Side-chain swaps in an antibody Fv directed at a bacterial NifU domain

An aspartate at the end of a helix, set beside a patch of nonpolar side chains, distinguished this site on the target, a bacterial NIF system FeS cluster assembly NifU C-terminal domain-containing protein.

Target sequence: MREKVETVLNKVRPALLADGGNVELVDVEDGVVKVRLTGACGSCPMSTRTLHLGVERVLRQEIPEIKALVAV

Starting Fv: VH: EVKLVESGGGLVQPGGSLSLSCAASGFPFKYFEMTWVRQPPGKALEWLALIRNEDKDETTEYSASVKGRFTISRDNSQSILYLQMNALRAEDSATYYCTRAFFGPSALFYWGQGTTLTVSS VL: DIQMTQSPASLSVSVGETVTITCRATKNIDDDLAWYQQKQGRSPQLLVYAADHLKDGVPSRFSGSGSGTQFSLRINSLQSEDFGNYYCQHYYDPPYTFGGGTKLEIK

Computed backbone of the complex, before any changes:
């Protein structure tokens, strides 16, 4: 699962960077994906919560067996 | 600094054809799903069509009202979105908006100024 | 196809009042719902996405709520710049249909 998750994150990272965000994979365990979300600044067009929801939606579409995305 | 600028609207007779374009700048165009939305004068917004990002093979979706008559396409090298409209009817008269989602399927974060099509005898 | 029923079709209210606009989907759309504002002669602008997330820069007097099939947009302490048209839209499965709109007029 970890390799599939990393592949999906790498595919969407250019779009995340363009909108002022980024994501780092921390861990994958028992269908739970743990990530670190970063933004360019506190007043960016994209909040950490927006990043979380967007990343989770894309991961679930590509990897339906994912149970949850957790941000650290 | 995301910019979407529509062009190509005008006056067309029923049964005619017209192509709209949307010049996109300020973002890496090929990574984003793009959408056309229209609004007839004094009426509600109507979702028309989307074309997915390059990574999803630029697959398309259409509303039933335009399927078979309209074709959405993109030129990723020039960052241009297109809408080819054939077999035009009076009810196709509207302002047409180029829009961009976030990444993947999402709300429409960015809207152009619109270009107006009038279909009249 | 999923249809969105928006109500009311119009409201006439005074500055300082609180208004609520509702939107109903014909099937479960989870929280894949957006609200847009459109002022006269302007393009629509996103206010709320994911049912209850304010887009950055939107005043906090706006709030969204709901999930599943029923959703609301609430405007507290209405300001003169808030009049115009409001639309909901789902983005669950294509086609991503809009509601019929709500015209908000100042009394």
């Amino acid at each position: 699962m970890r390799e599939k998750v990393e592949t999906v994150l790498n595919k969407v990272r250019p779009a995340l960077l363009a909108d002022g965000g980024n994501v780092e994979l921390v861990d994958v365990e028992d269908g739970v994906v743990k990530v670190r979300l970063t933004g360019a600044c506190g007043s960016c067009p994209m909040s950490t919560r927006t990043l979380h929801l967007g990343v989770e939606r894309v991961l679930r579409q590509e990897i339906p067996e994912i149970k949850a995305l957790v941000a650290v | 600094e995301v910019k979407l600028v529509e062009s190509g609207g005008g006056l067309v007779q029923p049964g005619g054809s017209l192509s709209l374009s949307c010049a996109a700048s300020g973002f890496p165009f090929k990574y984003f799903e793009m959408t056309w939305v229209r609004q007839p004068p004094g009426k509600a917004l109507e979702w028309l069509a989307l074309i997915r990002n390059e990574d999803k093979d630029e697959t398309t979706e259409y509303s039933a009202s335009v399927k078979g008559r309209f074709t959405i396409s993109r030129d990723n090298s020039q960052s241009i979105l297109y809408l080819q409209m054939n077999a035009l009817r009076a009810e196709d008269s509207a302002t047409y908006y180029c829009t961009r989602a976030f990444f993947g399927p999402s709300a429409l974060f960015y809207w152009g100024q619109g270009t107006t099509l009038t279909v009249s005898s | 196809d999923i249809q969105m029923t928006q109500s009311p079709a119009s409201l006439s209210v005074s500055v300082g009042e609180t208004v609520t606009i509702t939107c109903r989907a014909t099937k479960n759309i989870d929280d894949d719902l957006a609200w847009y504002q459109q002022k006269q002669g302007r393009s629509p602008q996103l206010l709320v996405y994911a049912a209850d997330h304010l887009k950055d820069g939107v005043p906090s007097r706006f709030s969204g709520s709901g999930s599943g099939t029923q959703f609301s947009l609430r405007i507290n302490s209405l300001q003169s710049e808030d009049f115009g048209n409001y639309y909901c839209q789902h983005y669950y499965d294509p086609p991503y249909t809009f509601g019929g709109g709500t015209k908000l007029e100042i009394k």

Every statement about binding came from a prediction, and the structures were likewise computed, not measured. Numbering is sequential along each chain rather than by an antibody scheme. Each mutant was made from, and compared with, the best design so far, and its swaps were carried forward only where stated.

1. Heavy-chain R100->A removed a CDR-H3 arginine that formed a salt bridge with target D19. Predicted binding was weaker. The mutant could not be placed reliably on the target, which suggested that the charge pair helped anchor the loop.

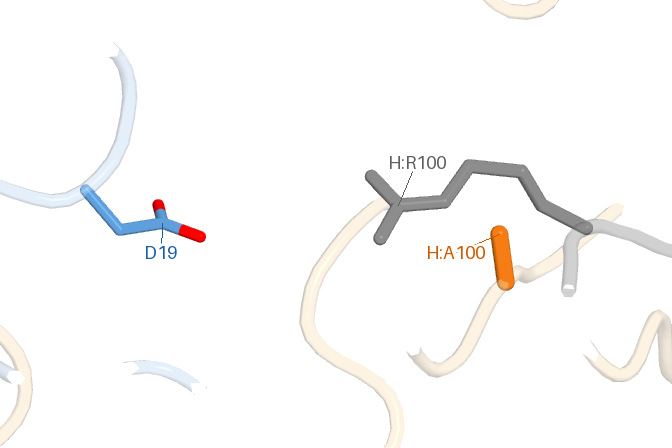
Heavy-chain R100->A beside target D19, with the old side chain gray, the new one orange and the target residue blue. Dashes in these pictures mark polar contacts in a single prediction; only those that persist from model to model count as bonds in the text.

2. In heavy-chain F102->Y + heavy-chain F103->L + light-chain H53->Y, the first phenylalanine had touched target D19, M46 and T50, the second target A15, L16, G54, V55 and V58, and the histidine target R49 and L53. The combination weakened predicted binding. No dependable structure emerged to show which swap was responsible.

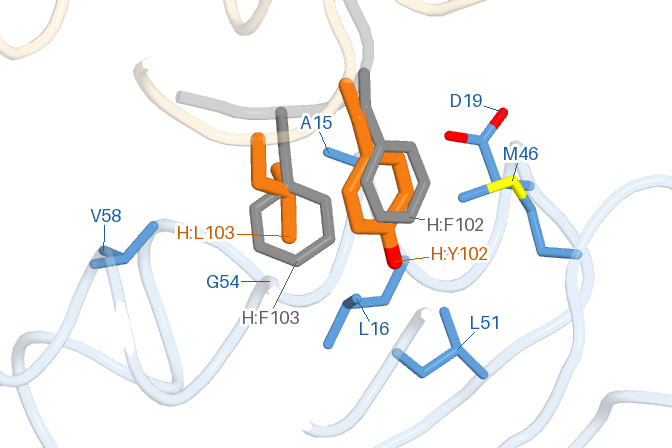
Heavy-chain F102->Y + F103->L among target A15, L16, D19, M46 and V58.

3. Heavy-chain F102->W + light-chain D32->N + light-chain Y91->R enlarged the ring beside target D19, M46 and T50 and replaced two partners of target R57. Binding was predicted to be weaker. The new contacts were uncertain, but removing a salt bridge and adding positive charge near that arginine may have been unfavorable.

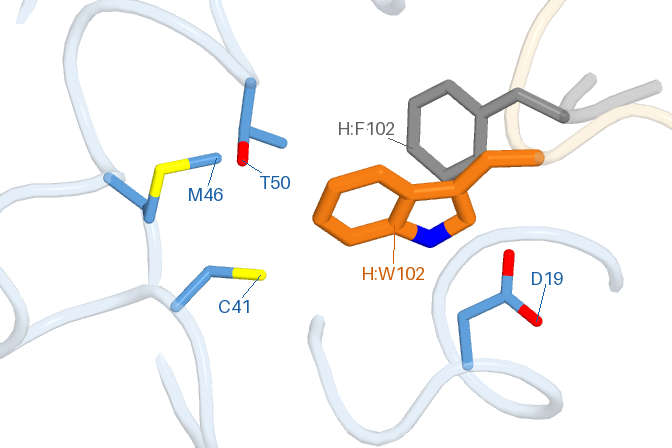
Heavy-chain F102->W with target D19, C41, M46 and T50.

4. Heavy-chain F103->V + light-chain Y49->L + light-chain Y91->L replaced three aromatic residues. The phenylalanine had lain between the target helices bearing L16 and V58, while the tyrosines hydrogen-bonded to target T50 and, through the backbone, R57, respectively. Predicted binding was stronger, and all three swaps were kept. The valine touched target V12 and L16, light-chain L49 met target L53, and light-chain L91 had no lasting contact. Smaller side chains may have eased the fit, although the contacts did not clearly explain the gain.

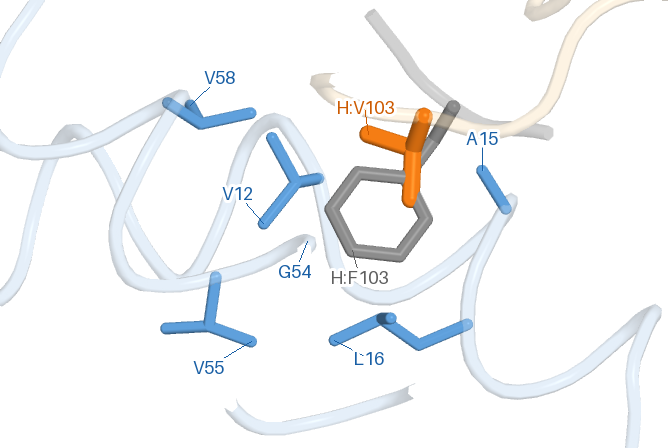
Heavy-chain F103->V among target V12, A15, L16, G54, V55 and V58.

5. Heavy-chain P105->L changed a CDR-H3 proline that by then only grazed target R57. This single swap strengthened predicted binding and was retained. The leucine lay against target L53 and G54, probably covering helix surface that the glycine left open and proline could not reach. Light-chain contacts with target L53 and P45 were lost.

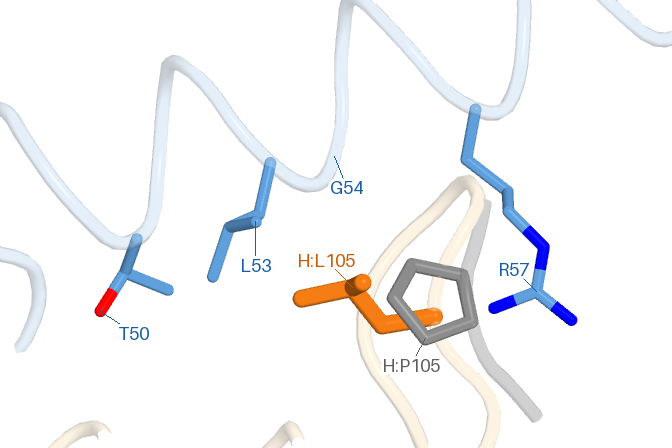
Heavy-chain P105->L beside target T50, L53, G54 and R57.

6. Heavy-chain F102->E + V103->Y altered a phenylalanine touching target D19, M46 and L51 and a valine touching target V12 and A15. The mutant had weaker predicted binding. The tyrosine reached target L16, G54, V55 and V58, while the glutamate touched target M46 but sat near D19. Repulsion between the carboxylates was a plausible cause, as was the restored aromatic bulk.

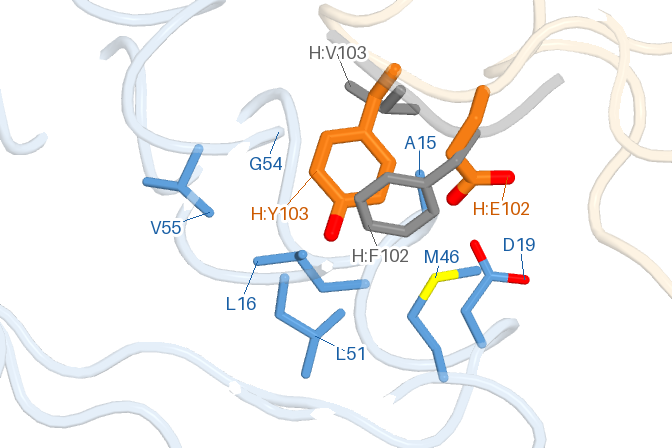
Heavy-chain F102->E + V103->Y with target L16, D19, M46, G54 and V55.

7. Heavy-chain F32->W + light-chain L49->Y + light-chain H53->W enlarged residues that had, respectively, rested on target A15, brushed target L53, and contacted target R49 and L53. Predicted binding was far weaker. The complex had no trustworthy arrangement, perhaps because the larger rings crowded the interface.

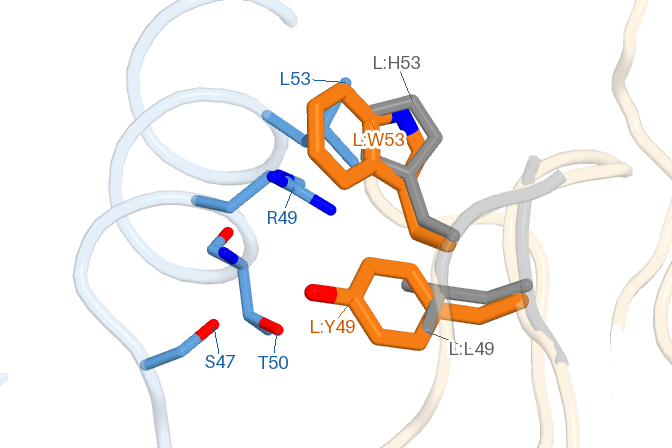
Light-chain L49->Y + H53->W, overlaid on the earlier pose, near target S47, R49, T50 and L53.

8. Heavy-chain D55->E + heavy-chain K56->R + light-chain H53->Y changed the CDR-H2 salt-bridge partners of target K11 and E62, along with the histidine against target R49 and L53. Weaker binding was predicted. The glutamate kept its bridge to target K11, and the tyrosine hydrogen-bonded to target S47. The arginine bonded to target Q61 instead of E62, which may have left the nearby acidic groups less well compensated.

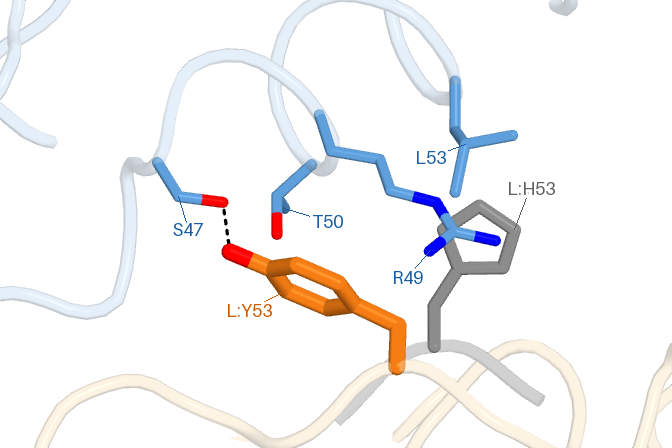
Light-chain H53->Y with target S47, R49, T50 and L53.

9. Heavy-chain R100->N + light-chain D56->Q put neutral amides in place of the arginine paired with target D19 and an aspartate hydrogen-bonded to target S47. Predicted binding became much weaker. No reliable contacts could be assigned, but loss of the salt bridge was the likelier cause, given mutant 1.

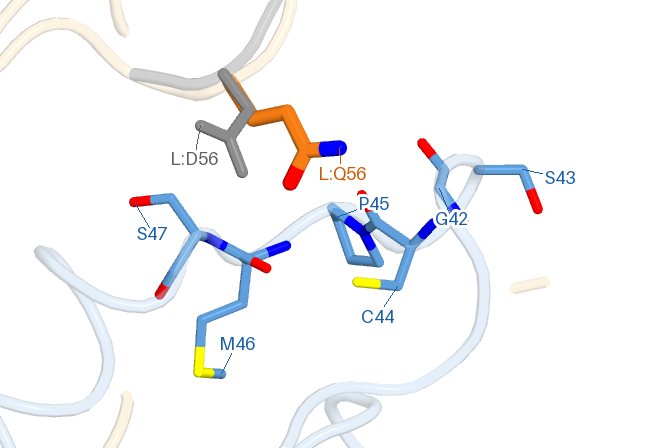
Light-chain D56->Q, overlaid on the earlier pose, beside the target loop from G42 to S47.

10. Heavy-chain G104->D + light-chain D56->H replaced a glycine that skimmed target G54, R57 and V58, together with the aspartate bonded to target S47. The result was far weaker predicted binding. The binding mode was unresolved; one possibility was that the glycine's position left no room for a side chain.

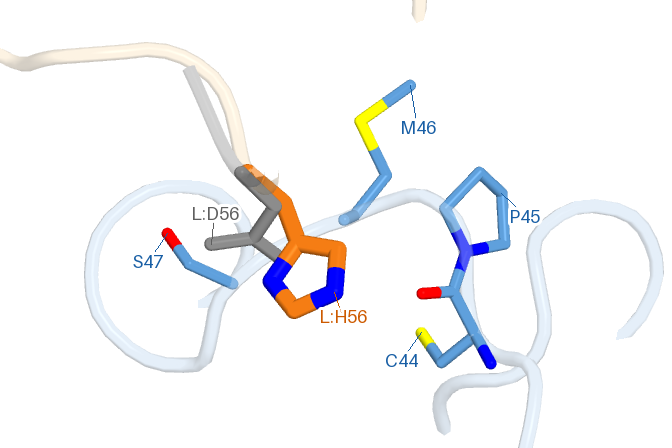
Light-chain D56->H near target C44, P45, M46 and S47.

11. Heavy-chain F32->M + light-chain D32->Y exchanged the ring on target A15 and the aspartate salt-bridged to target R57. Predicted binding weakened. The methionine still touched target A15, and both the tyrosine and heavy-chain L105 leaned on target R57. This packing apparently did not make up for losing the charge pair, the phenyl ring, or both.

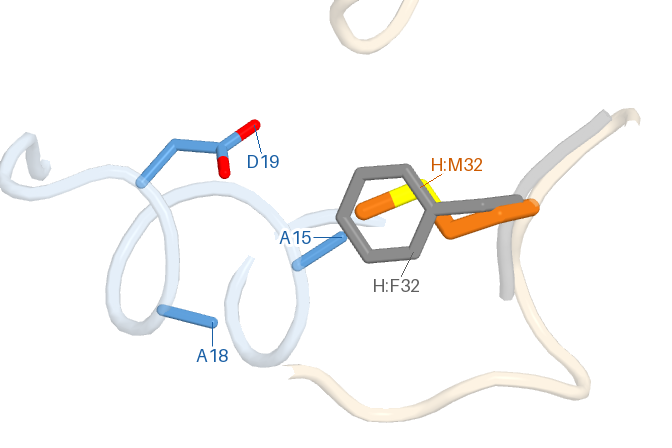
Heavy-chain F32->M beside target A15, A18 and D19.

12. Heavy-chain F102->I + V103->A shrank the residue against target D19, M46 and L51 and its neighbor against target V12 and A15. Predicted binding was far stronger, and this became the best design so far. The isoleucine touched target P45 and T50, while the alanine nestled against target A15, L16 and D19, with a backbone hydrogen bond to that aspartate. Target R57 gained hydrogen bonds involving the heavy-chain G104 backbone and heavy-chain S106. Together, the smaller side chains probably let the loop's backbone approach the target more closely.

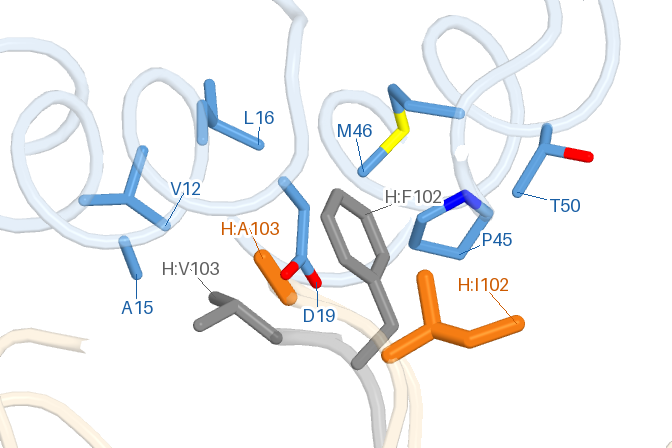
Heavy-chain F102->I + V103->A among target A15, L16, D19, P45, M46 and T50.

13. Heavy-chain A103->L + heavy-chain G104->S + light-chain H53->Y enlarged the residues making backbone bonds to target D19 and R57, plus the histidine that touched target R49 and bonded to T50. Binding was predicted to be much weaker. No convincing complex was obtained, consistent with added bulk disrupting a closely seated loop, although the tyrosine could also have contributed.

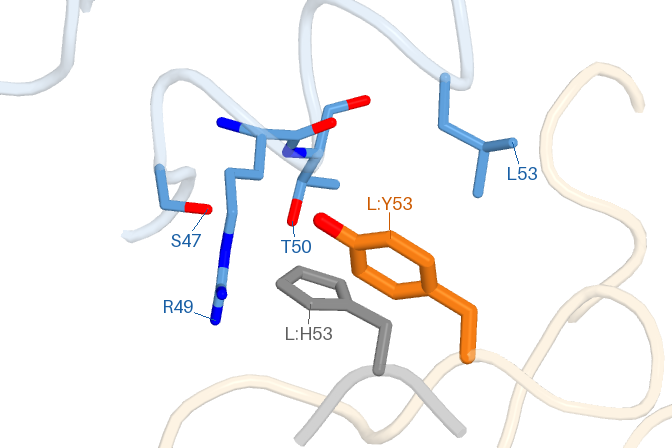
Light-chain H53->Y near target S47, R49, T50 and L53.

14. Heavy-chain F32->N + F109->L replaced one ring lying on target A15, A18 and D19 and another on target P45. Predicted binding weakened sharply. The leucine held its contact, but the asparagine scarcely reached target A15, and CDR-H3 lost its hydrogen bonds to target R57. The CDR-H1 ring may therefore have helped position the neighboring loop.

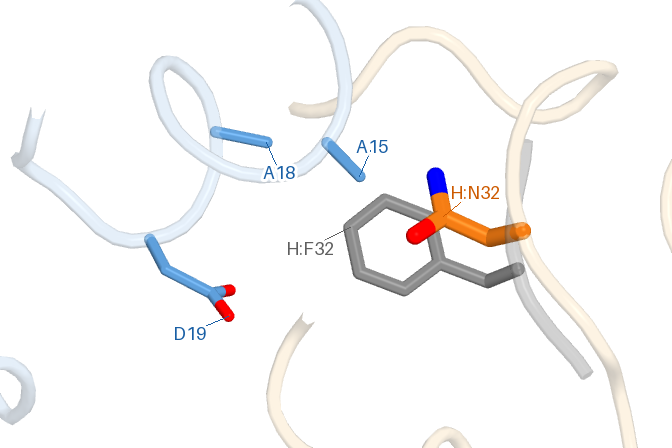
Heavy-chain F32->N with target A15, A18 and D19.

15. Heavy-chain F32->Y added only a hydroxyl to the ring on target A15, A18 and D19. Predicted binding was far weaker. The tyrosine hydrogen-bonded to target D19 and the A15 backbone, but heavy-chain A103 lost its packing against that aspartate, and light-chain K55 let go of target P45. The new bonds seemingly did not repay the cost of accommodating a polar group there.

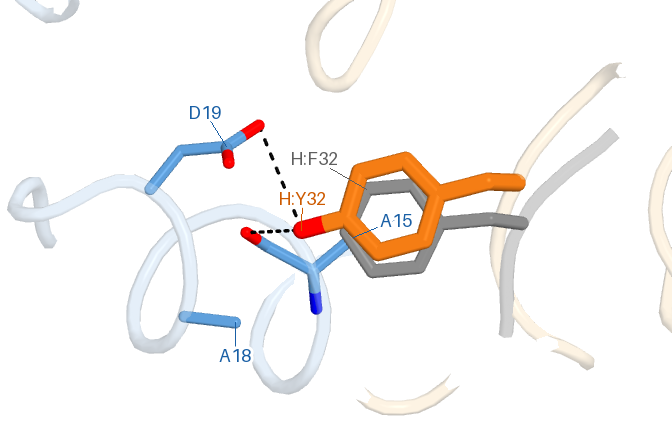
Heavy-chain F32->Y beside target A15, A18 and D19.

16. Heavy-chain L105->P + heavy-chain S106->I + light-chain H53->Y changed the leucine on target L53, G54 and R57, the serine bonded to target R57, and the histidine bonded to target T50. This gave weaker predicted binding. The Fv shifted, with the isoleucine taking the leucine's site, the proline meeting target R57 and Q61, and the tyrosine bonding to target S47. Heavy-chain A103 lost its backbone bond and its contacts with target A15 and L16, a likely cost of the shift.

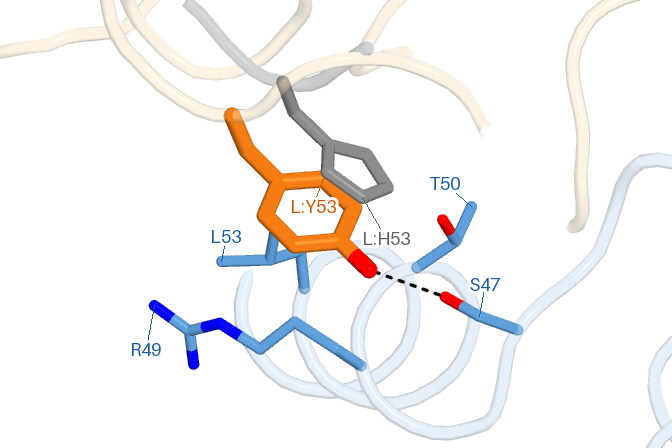
Light-chain H53->Y among target S47, R49, T50 and L53.

17. Heavy-chain Y31->R + L105->V + Y110->L replaced a tyrosine on target P14, the leucine on target L53, G54 and R57, and a tyrosine in faint contact with target D19 and P45. Much weaker binding was predicted. The geometry was too uncertain to assign a cause, though packing on either helix may have suffered.

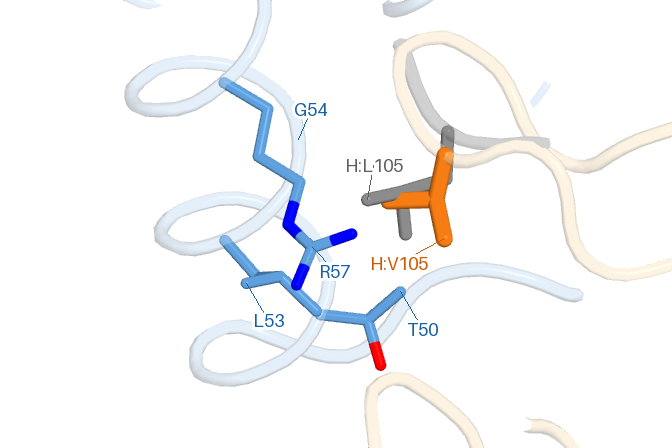
Heavy-chain L105->V with target T50, L53, G54 and R57.

18. Heavy-chain S106->A + heavy-chain F109->L + light-chain D56->Q changed the serine bonded to target R57, the ring on target P45, and an aspartate at the fringe of target C41, G42, C44 and S47. Predicted binding was stronger, and the swaps were kept. The alanine only brushed target R57, the leucine stayed on target P45, and the glutamine met target G42. Heavy-chain K56 also gained a hydrogen bond to target Q61. These additions may have outweighed the lost serine bond and the release of target P45 by light-chain K55, but no swap could be credited alone.

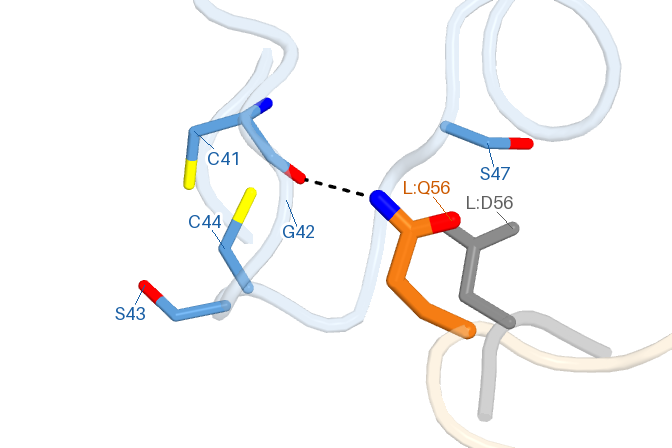
Light-chain D56->Q beside target C41, G42, S43, C44 and S47.

Mutant 18 was the best design overall, with far stronger predicted binding than the starting Fv and a confidently modelled interface. It carried heavy-chain F102->I + F103->A + P105->L + S106->A + F109->L and light-chain Y49->L + D56->Q + Y91->L.

Final Fv: VH: EVKLVESGGGLVQPGGSLSLSCAASGFPFKYFEMTWVRQPPGKALEWLALIRNEDKDETTEYSASVKGRFTISRDNSQSILYLQMNALRAEDSATYYCTRAIAGLAALLYWGQGTTLTVSS VL: DIQMTQSPASLSVSVGETVTITCRATKNIDDDLAWYQQKQGRSPQLLVLAADHLKQGVPSRFSGSGSGTQFSLRINSLQSEDFGNYYCQHLYDPPYTFGGGTKLEIK

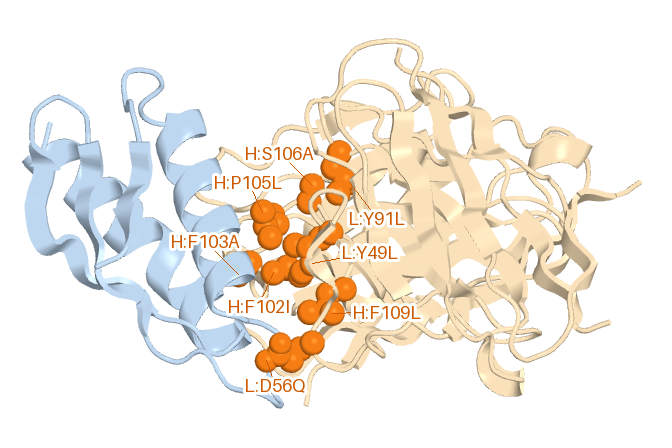
The whole final complex, with the target pale blue, the Fv pale orange and side chains that differ from the start as orange spheres.

The predictions favored an interface carried by a closely seated CDR-H3. On the heavy chain, this meant arginine at 100 to pair with target D19, isoleucine at 102 against target M46 and T50, and alanine and glycine at 103 and 104, allowing backbone bonds to target D19 and R57. Leucine at heavy-chain 105 covered the target helix around G54, while phenylalanine at heavy-chain 32 suited target A15 and A18.

Around this core, the favored design set heavy-chain Y31 and L109 against target P14 and P45, and paired heavy-chain K56 with target E62 and light-chain D52 with target R49. Light-chain H53 hydrogen-bonded to target S47 and T50.

The predictions disfavored removing heavy-chain R100 or adding even a hydroxyl to heavy-chain F32. On the less direct evidence of combined swaps, they also argued against acidic residues at heavy-chain 102 or 104, added bulk at heavy-chain 102 to 104, and larger rings at light-chain 53.